Side-chain swaps in an antibody against single-stranded DNA-binding protein

The target is single-stranded DNA-binding protein from Pseudomonadota: MSLNEAKLIGHVGRDPETRYLPSGDAVVNFSVATTDKWRDKTTNEQREATEWHRVTAFGKLAEIIDKHVRKGTQVYVSGKIVTRKWTDQSGVEKYSTEIKADTLQMLGGKPAGAEDGESYSRTKPADQPAPSSLAAMDDDIPF

The starting antibody Fv, with its heavy (HC) and light (LC) chains each numbered sequentially: VH: QVQLQESGPGLVKPSETLSLTCTVSGFSPGIYVFHWVRQAPGKGLEWLGVIYRDGTTYYNTPFTSRLTISVDTSKNQFSLKLSSVTAADTAVYYCARYPGPKAPHWGQGTLVTVSS VL: EIVLTQSPDFQSVTPKEKVTITCRASQSVFLMLHWYQQKPDQSPKLLIKHATELVSGIPSRFSGSGSGTDFTLTINSLEAEDAATYYCQQLEDTISTFGQGTKLEIK

Co-folded model of the target and the binder:
Amino acid sequence: MSLNEAKLIGHVGRDPETRYLPSGDAVVNFSVATTDKWRDKTTNEQREATEWHRVTAFGKLAEIIDKHVRKGTQVYVSGKIVTRKWTDQSGVEKYSTEIKADTLQMLGGKPAGAEDGESYSRTKPADQPAPSSLAAMDDDIPF
Amino acid sequence: QVQLQESGPGLVKPSETLSLTCTVSGFSPGIYVFHWVRQAPGKGLEWLGVIYRDGTTYYNTPFTSRLTISVDTSKNQFSLKLSSVTAADTAVYYCARYPGPKAPHWGQGTLVTVSS
Amino acid sequence: EIVLTQSPDFQSVTPKEKVTITCRASQSVFLMLHWYQQKPDQSPKLLIKHATELVSGIPSRFSGSGSGTDFTLTINSLEAEDAATYYCQQLEDTISTFGQGTKLEIK
Repeated sequence: MSLNEAKLIGHVGRDPETRYLPSGDAVVNFSVATTDKWRDKTTNEQREATEWHRVTAFGKLAEIIDKHVRKGTQVYVSGKIVTRKWTDQSGVEKYSTEIKADTLQMLGGKPAGAEDGESYSRTKPADQPAPSSLAAMDDDIPF
Repeated sequence: QVQLQESGPGLVKPSETLSLTCTVSGFSPGIYVFHWVRQAPGKGLEWLGVIYRDGTTYYNTPFTSRLTISVDTSKNQFSLKLSSVTAADTAVYYCARYPGPKAPHWGQGTLVTVSS
Repeated sequence: EIVLTQSPDFQSVTPKEKVTITCRASQSVFLMLHWYQQKPDQSPKLLIKHATELVSGIPSRFSGSGSGTDFTLTINSLEAEDAATYYCQQLEDTISTFGQGTKLEIK
């Protein structure tokens, strides 16, 4: 019997990046910053430390994240710690430690008097490199 | 319902190029990813490669120098070419569509025999 | 590449018995593992997707469990029609792979 669980509350560092697995399932990748702040008892100066956590989600959760989560969004994430092996375009094997999200909740209160919706936190669409061609093919095709 | 049909010559001579086409018919909703898989007589399934709608491909390592997978979205056709074939390439060849959360669709397969 | 190793390679079974087939991955594939049934001269038929999700139309005697590296397909009360070869496939890596197969025969 074992336990593997990670829980984070932090801010998304860059707009999430969506791609597709060979199964056709959507996968989204993003990073979450957690910042600890404290006052040094010796110097009485405020200090902080920021840790970046790589988060991956797939399937329906990935679709929700792609649609609603942007750089700066505060999130709660619960998932499992995994190490993933992958091969880059040059054929070089790489390793990354990630949190495979089981649950994500967007946090942060609305300003007093604000309405709901995706308002200003999503005014910055991706200015990143071109997305995968599969994301472009994933248009709204009627059924 | 989506249906897949493999087609191509049943007999190919050694050292030549095996060429197959997978034609997709029916309604094609949403995103899809296409695979080529083969099975030598009496043997297990061997994954060959995958193609995405935009033409991006990934090939199983032993086949990277001989295999080409391509797509013609205007005809809903996916093609496989395997160069420099030998008797070891004799197999039933399948195409399959992987639509993400739904179950994959497989063709019925086509036997290709490599023989003089 | 991610190697999938199935066990057993072959099993002769009596109808109505419980059958368990395992698939072990050389590294984690999370839940991205599918189980297929293949009868002679037929295409593979998907039974279980994403390790545990029973496909619509598949009898409830089939079930899947596991995550990460260790996966199990269970046939709770074997029927004669379940004589077939069973494969696992991982879809986590860009290069997908199949297990070597498990053949079930009826005594």

All structures and binding outcomes here are computed predictions, not measurements.

The first variant combines HC Arg53→Asp in CDR-H2 with HC Tyr98→Glu in CDR-H3, and it is predicted to weaken binding. In the starting design, HC Tyr98 rests against target Ser23, while HC Arg53 has no regular partner. The variant cannot be placed reliably on the target, so its contacts are unknown. Burying a carboxylate where an aromatic ring sat may be costly, but either swap could be responsible.

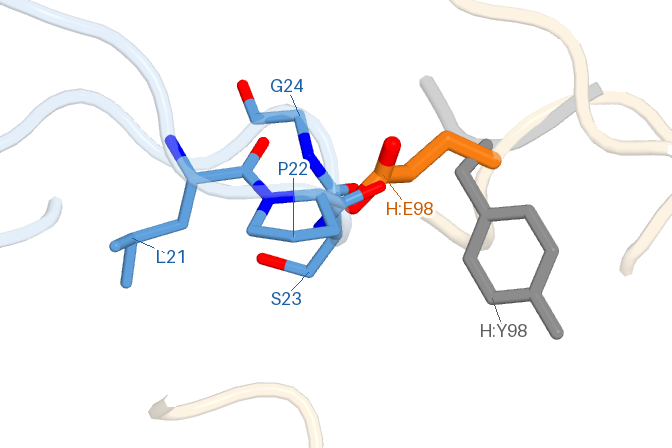
HC Tyr98→Glu laid onto the earlier pose near target Leu21, Pro22, Ser23 and Gly24, with the old side chain gray, the new one orange and target residues blue. Only one of the repeated predictions is pictured each time, with dashes for its possible hydrogen bonds; the text counts only contacts that most of the models share.

Going back to the start and making HC Thr56→Pro in CDR-H2 with HC Tyr98→Ile also has a negative predicted effect. HC Thr56 has no lasting target contact to lose, though proline could distort its loop. Isoleucine keeps HC position 98 hydrophobic, but its branched shape may fit target Ser23 less well than a flat ring. With no dependable pose, both ideas remain guesses.

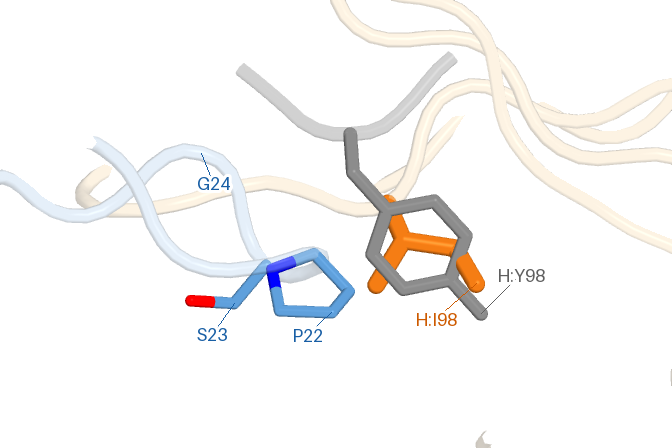
HC Tyr98→Ile overlaid on the earlier pose, beside target Pro22, Ser23 and Gly24.

LC Phe30→Tyr, alone in CDR-L1, leaves predicted binding about the same. The phenylalanine has no consistent partner, whereas the tyrosine lies against target strand residues Val82 and Arg84 in a shifted pose. New contacts do not necessarily add up to a better interface, and the start remains the running best.

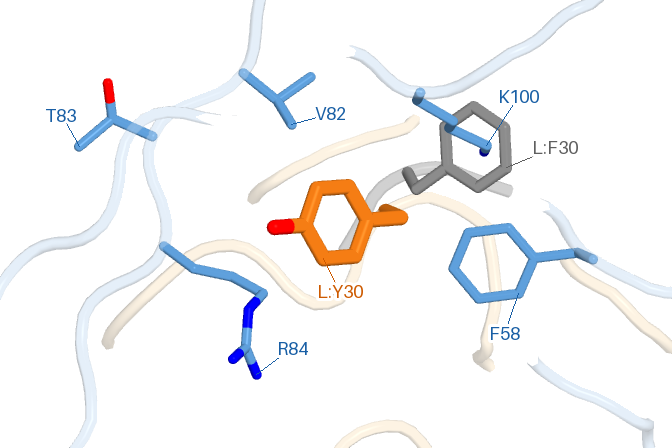
LC Phe30→Tyr with target Phe58, Val82, Arg84 and Lys100.

Pairing HC Ile31→Pro in CDR-H1 with LC Asp93→Pro in CDR-L3 is predicted to weaken binding. Beforehand, HC Ile31 leans on target Tyr20 and LC Asp93 only grazes target Pro22. Afterwards, no trustworthy arrangement emerges. Proline restricts the backbone and removes its amide hydrogen, so either loop might lose the shape it needs.

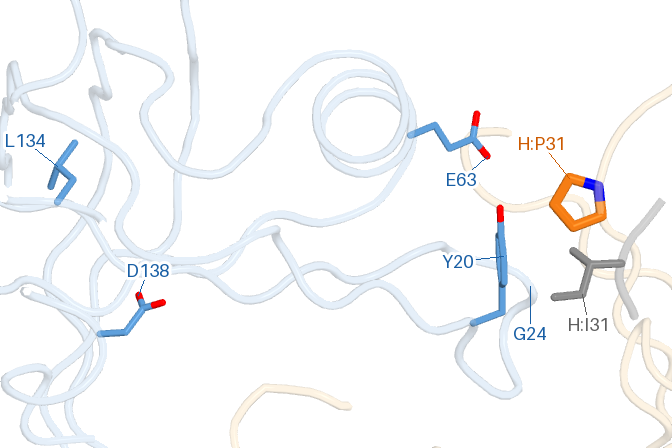
HC Ile31→Pro with target residues including Tyr20, Gly24 and Glu63.

For LC Glu92→Phe in CDR-L3, the predicted effect is strongly positive. The glutamate forms a salt bridge with target Arg84, and the phenylalanine gives that up to sit against target Leu21 and Phe58. These two strand residues offer a hydrophobic patch, and covering it is probably worth more than a charge pair that competes with water. As the only swap, it earns the credit, and this variant becomes the running best.

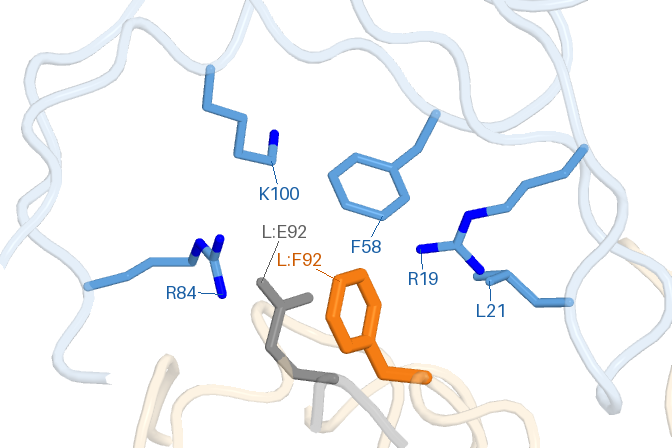
LC Glu92→Phe among target Leu21, Phe58 and Arg84.

On that background, HC Tyr52→Val in CDR-H2 plus LC Leu91→Tyr in CDR-L3 is predicted to weaken binding greatly. In the running best, HC Tyr52 hydrogen-bonds to the backbone of target Tyr20 and lies against target Tyr20 and Leu21, while LC Leu91 fits against target Pro22 and Ser23. Valine cannot make that side-chain hydrogen bond, and tyrosine may be too bulky at LC position 91. The variant has no reliable pose in which to check either explanation.

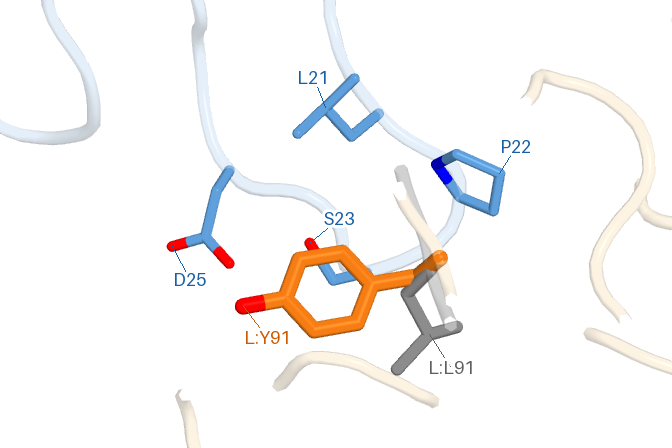
LC Leu91→Tyr superimposed on the earlier pose, with target Leu21, Pro22, Ser23 and Asp25.

Two CDR-L3 swaps, LC Phe92→Ile and LC Thr94→Ile, together have a negative predicted effect. LC Ile92 still meets target Leu21 and Phe58, and LC position 94 only brushes target Pro22 with either side chain. Nearby, LC Phe30 gains contact with target Val82 and Lys100, while LC Ser28 loses target Arg84. Isoleucine may cover the hydrophobic patch less fully than a ring does, though the contacts alone do not explain the drop.

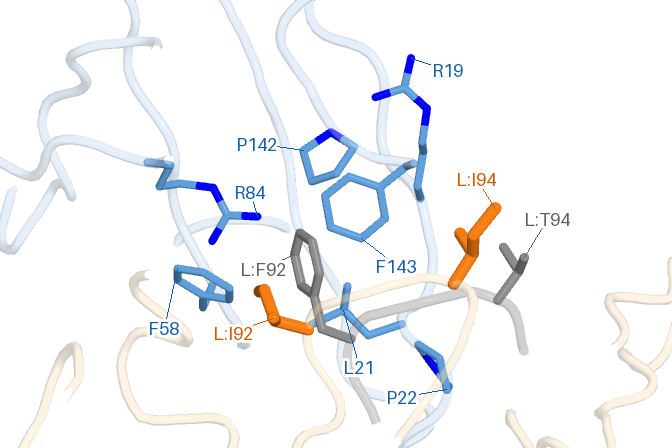
LC Phe92→Ile and LC Thr94→Ile near target Leu21, Pro22, Phe58 and Arg84.

With LC Leu91→Gln and LC Phe92→Asp, the predicted effect is strongly negative. The original pair covers target Leu21, Pro22, Ser23 and Phe58, a largely nonpolar surface. An amide and a carboxylate would probably pay to shed water there and get little back, although the variant's placement is too uncertain to show it.

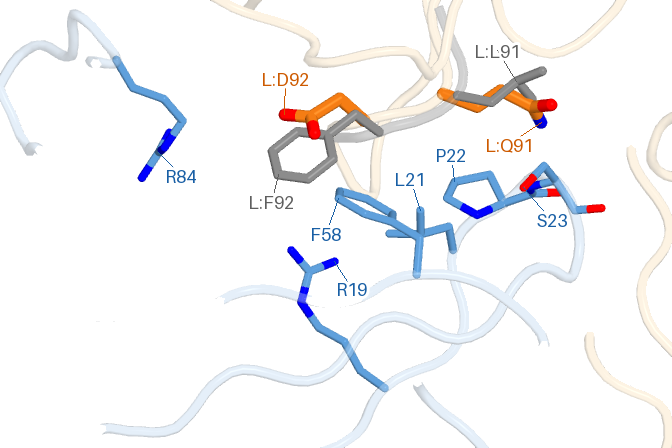
LC Leu91→Gln and LC Phe92→Asp laid onto the earlier pose, by target Leu21, Pro22, Ser23 and Phe58.

In CDR-L1, LC Gln27→Phe with LC Met32→Ser is predicted to weaken binding. LC position 27 goes from skimming target Lys85 and Trp86 to resting on target Lys85 and Tyr95, and LC Phe30 picks up target Val82. However, LC Met32 reaches target Leu21, Asp25 and Phe58, whereas the short serine keeps only a faint touch on Leu21. Lost packing on the central patch plausibly outweighs the additions at the edge.

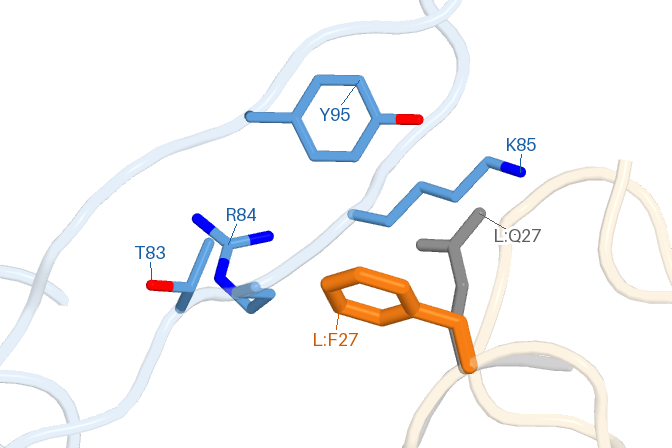
LC Gln27→Phe near target Lys85 and Tyr95, with the old binder laid onto the new pose.

The next variant carries LC Leu31→Gly in CDR-L1 and LC Asp93→Arg, and its predicted effect is negative. Glycine loses the leucine's light contact with target Lys100. The arginine trades a marginal contact with target Pro22 for a salt bridge to target Asp140, but it also sits near the like charge of target Arg84. The pose shifts, bringing LC Phe30 against target Val82 and Lys100, and LC His50 against target Asp25. Charge repulsion or a looser CDR-L1 could outweigh those gains. The running best still carries only LC Glu92→Phe.

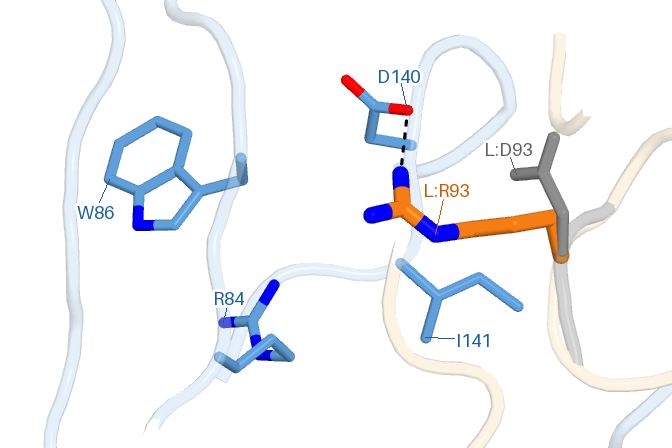
LC Asp93→Arg near target Arg84, Trp86 and Asp140, with the old binder overlaid on the new pose.

HC Pro101→Gly in CDR-H3 together with LC Leu31→Glu is predicted to strengthen binding. Where the leucine hardly reaches target Lys100, the glutamate lies along it and forms a salt bridge. Where the proline only grazes target Asp25, the glycine hydrogen-bonds to it through its backbone, probably using the amide hydrogen that proline lacks. HC Tyr52 also gains a hydrogen bond to the backbone of target Leu21, while HC Gly100 loses its backbone bond with target Ser23. Either swap could drive the gain, and both enter the running best.

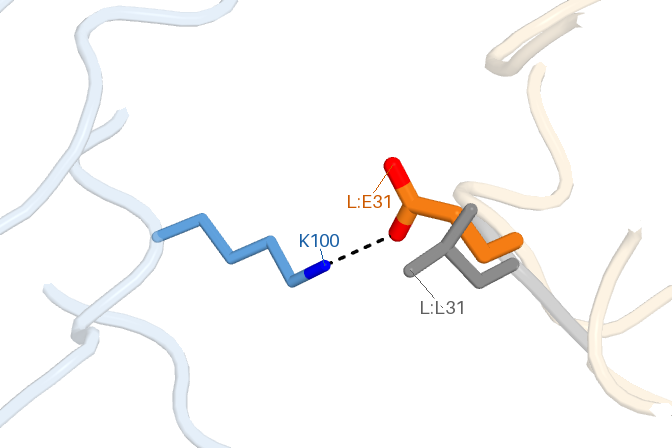
LC Leu31→Glu beside target Lys100.

Adding HC Phe34→Asp in CDR-H1 and LC Phe30→Tyr has a positive predicted effect. In this background LC Phe30 already sits against target Thr56, Phe58 and Arg84. Tyrosine keeps those contacts and adds a hydrogen bond to target Glu98. LC Ser28 gains packing and a backbone hydrogen bond at target Lys85, while HC Tyr52 loses its packing with target Leu21.

The same tyrosine swap is neutral in the starting design, so its hydroxyl may help only once the ring is seated within reach of target Glu98. HC position 34 has no stable target contact before or after, but an indirect contribution cannot be excluded. Both swaps are carried forward.

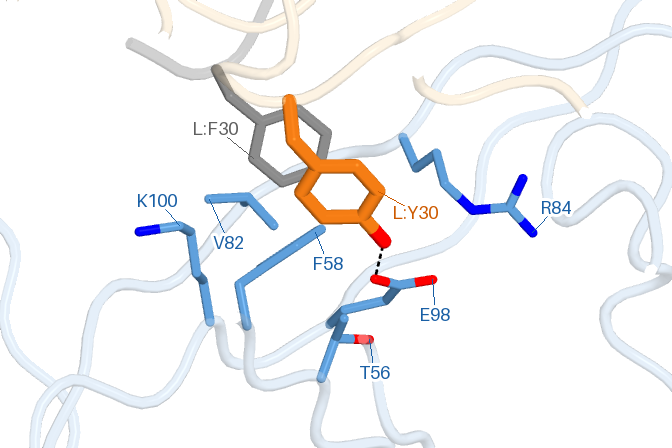
LC Phe30→Tyr among target Thr56, Phe58, Arg84 and Glu98.

The predicted effect of HC Ile31→Leu is neutral. Isoleucine contacts target Tyr20 and Asp127, and leucine keeps only Tyr20. This suggests that either aliphatic shape serves against that ring. The running best keeps its isoleucine.

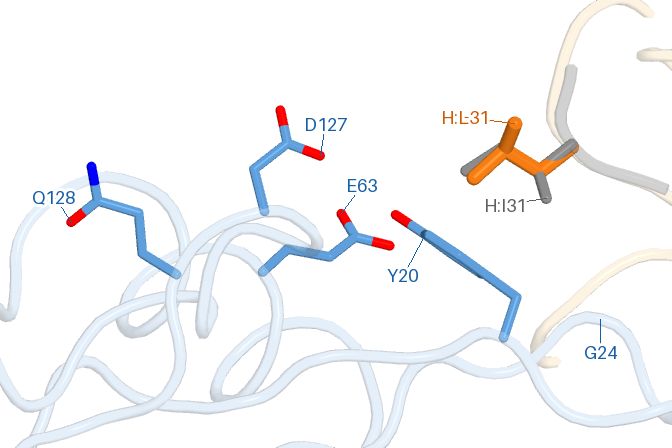
HC Ile31→Leu with target Tyr20, Asp127 and Gln128.

Combining HC Tyr98→Ser with LC Phe92→Arg is predicted to weaken binding sharply. The serine still touches target Ser23, as the tyrosine does. The arginine, however, abandons the phenylalanine's contacts with target Leu21, Phe58 and Leu134 and lies against the positively charged target Arg84. LC Gln27 also loses its hold on target Trp86 and Thr87, while LC Tyr30 gains target Val82. An uncovered hydrophobic patch plus repulsion is the likeliest explanation, though losing the HC ring may contribute.

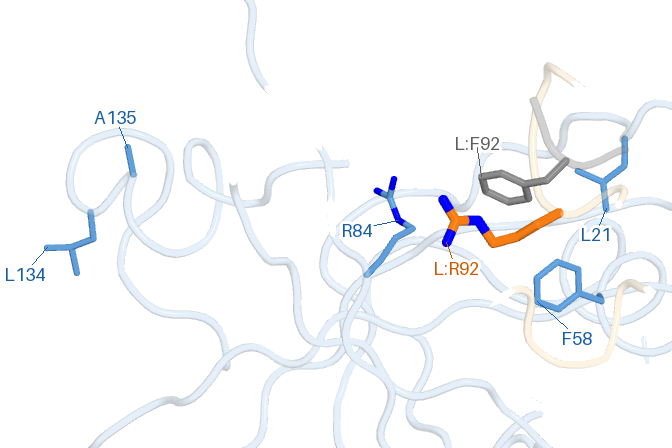
LC Phe92→Arg near target Leu21, Phe58, Arg84 and Leu134.

The best design overall carries HC Phe34→Asp, HC Pro101→Gly, LC Phe30→Tyr, LC Leu31→Glu and LC Glu92→Phe. It has a confidently modelled interface and is predicted to bind far better than the start.

Its sequence is: VH: QVQLQESGPGLVKPSETLSLTCTVSGFSPGIYVDHWVRQAPGKGLEWLGVIYRDGTTYYNTPFTSRLTISVDTSKNQFSLKLSSVTAADTAVYYCARYPGGKAPHWGQGTLVTVSS VL: EIVLTQSPDFQSVTPKEKVTITCRASQSVYEMLHWYQQKPDQSPKLLIKHATELVSGIPSRFSGSGSGTDFTLTINSLEAEDAATYYCQQLFDTISTFGQGTKLEIK

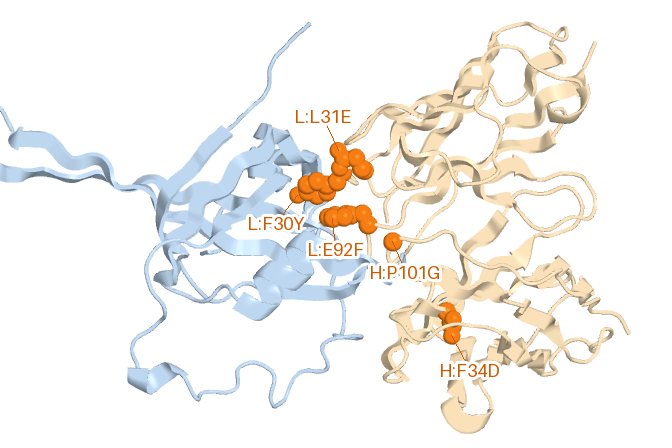
The whole final complex, with the target pale blue, the binder pale orange and side chains that differ from the start as orange spheres.

Above all, the predictions favor hydrophobic cover for target Leu21 and Phe58, with an aromatic ring at LC position 92 and a long nonpolar side chain like LC Met32. LC Phe92 is the only gain isolated by a single swap. Along target Tyr20 to Asp25, they favor keeping isoleucine or leucine at HC position 31, the packing of HC Val33, HC Tyr98 and LC Leu91, and the hydrogen bonds from HC His35 and HC Tyr52 to the target backbone.

Around that core, the favored design matches polar groups to their partners: LC Glu31 with target Lys100, LC Tyr30 with target Glu98, HC Arg53 with target Asp127, and both LC His50 and the HC Gly101 backbone with target Asp25.

The clearest thing to avoid is a charge of either sign at LC position 92. On the weaker evidence of paired swaps, the predictions also disfavor shrinking LC Met32, replacing HC Tyr52, HC Tyr98 or LC Leu91, adding prolines to the binding loops, and placing arginine beside target Arg84.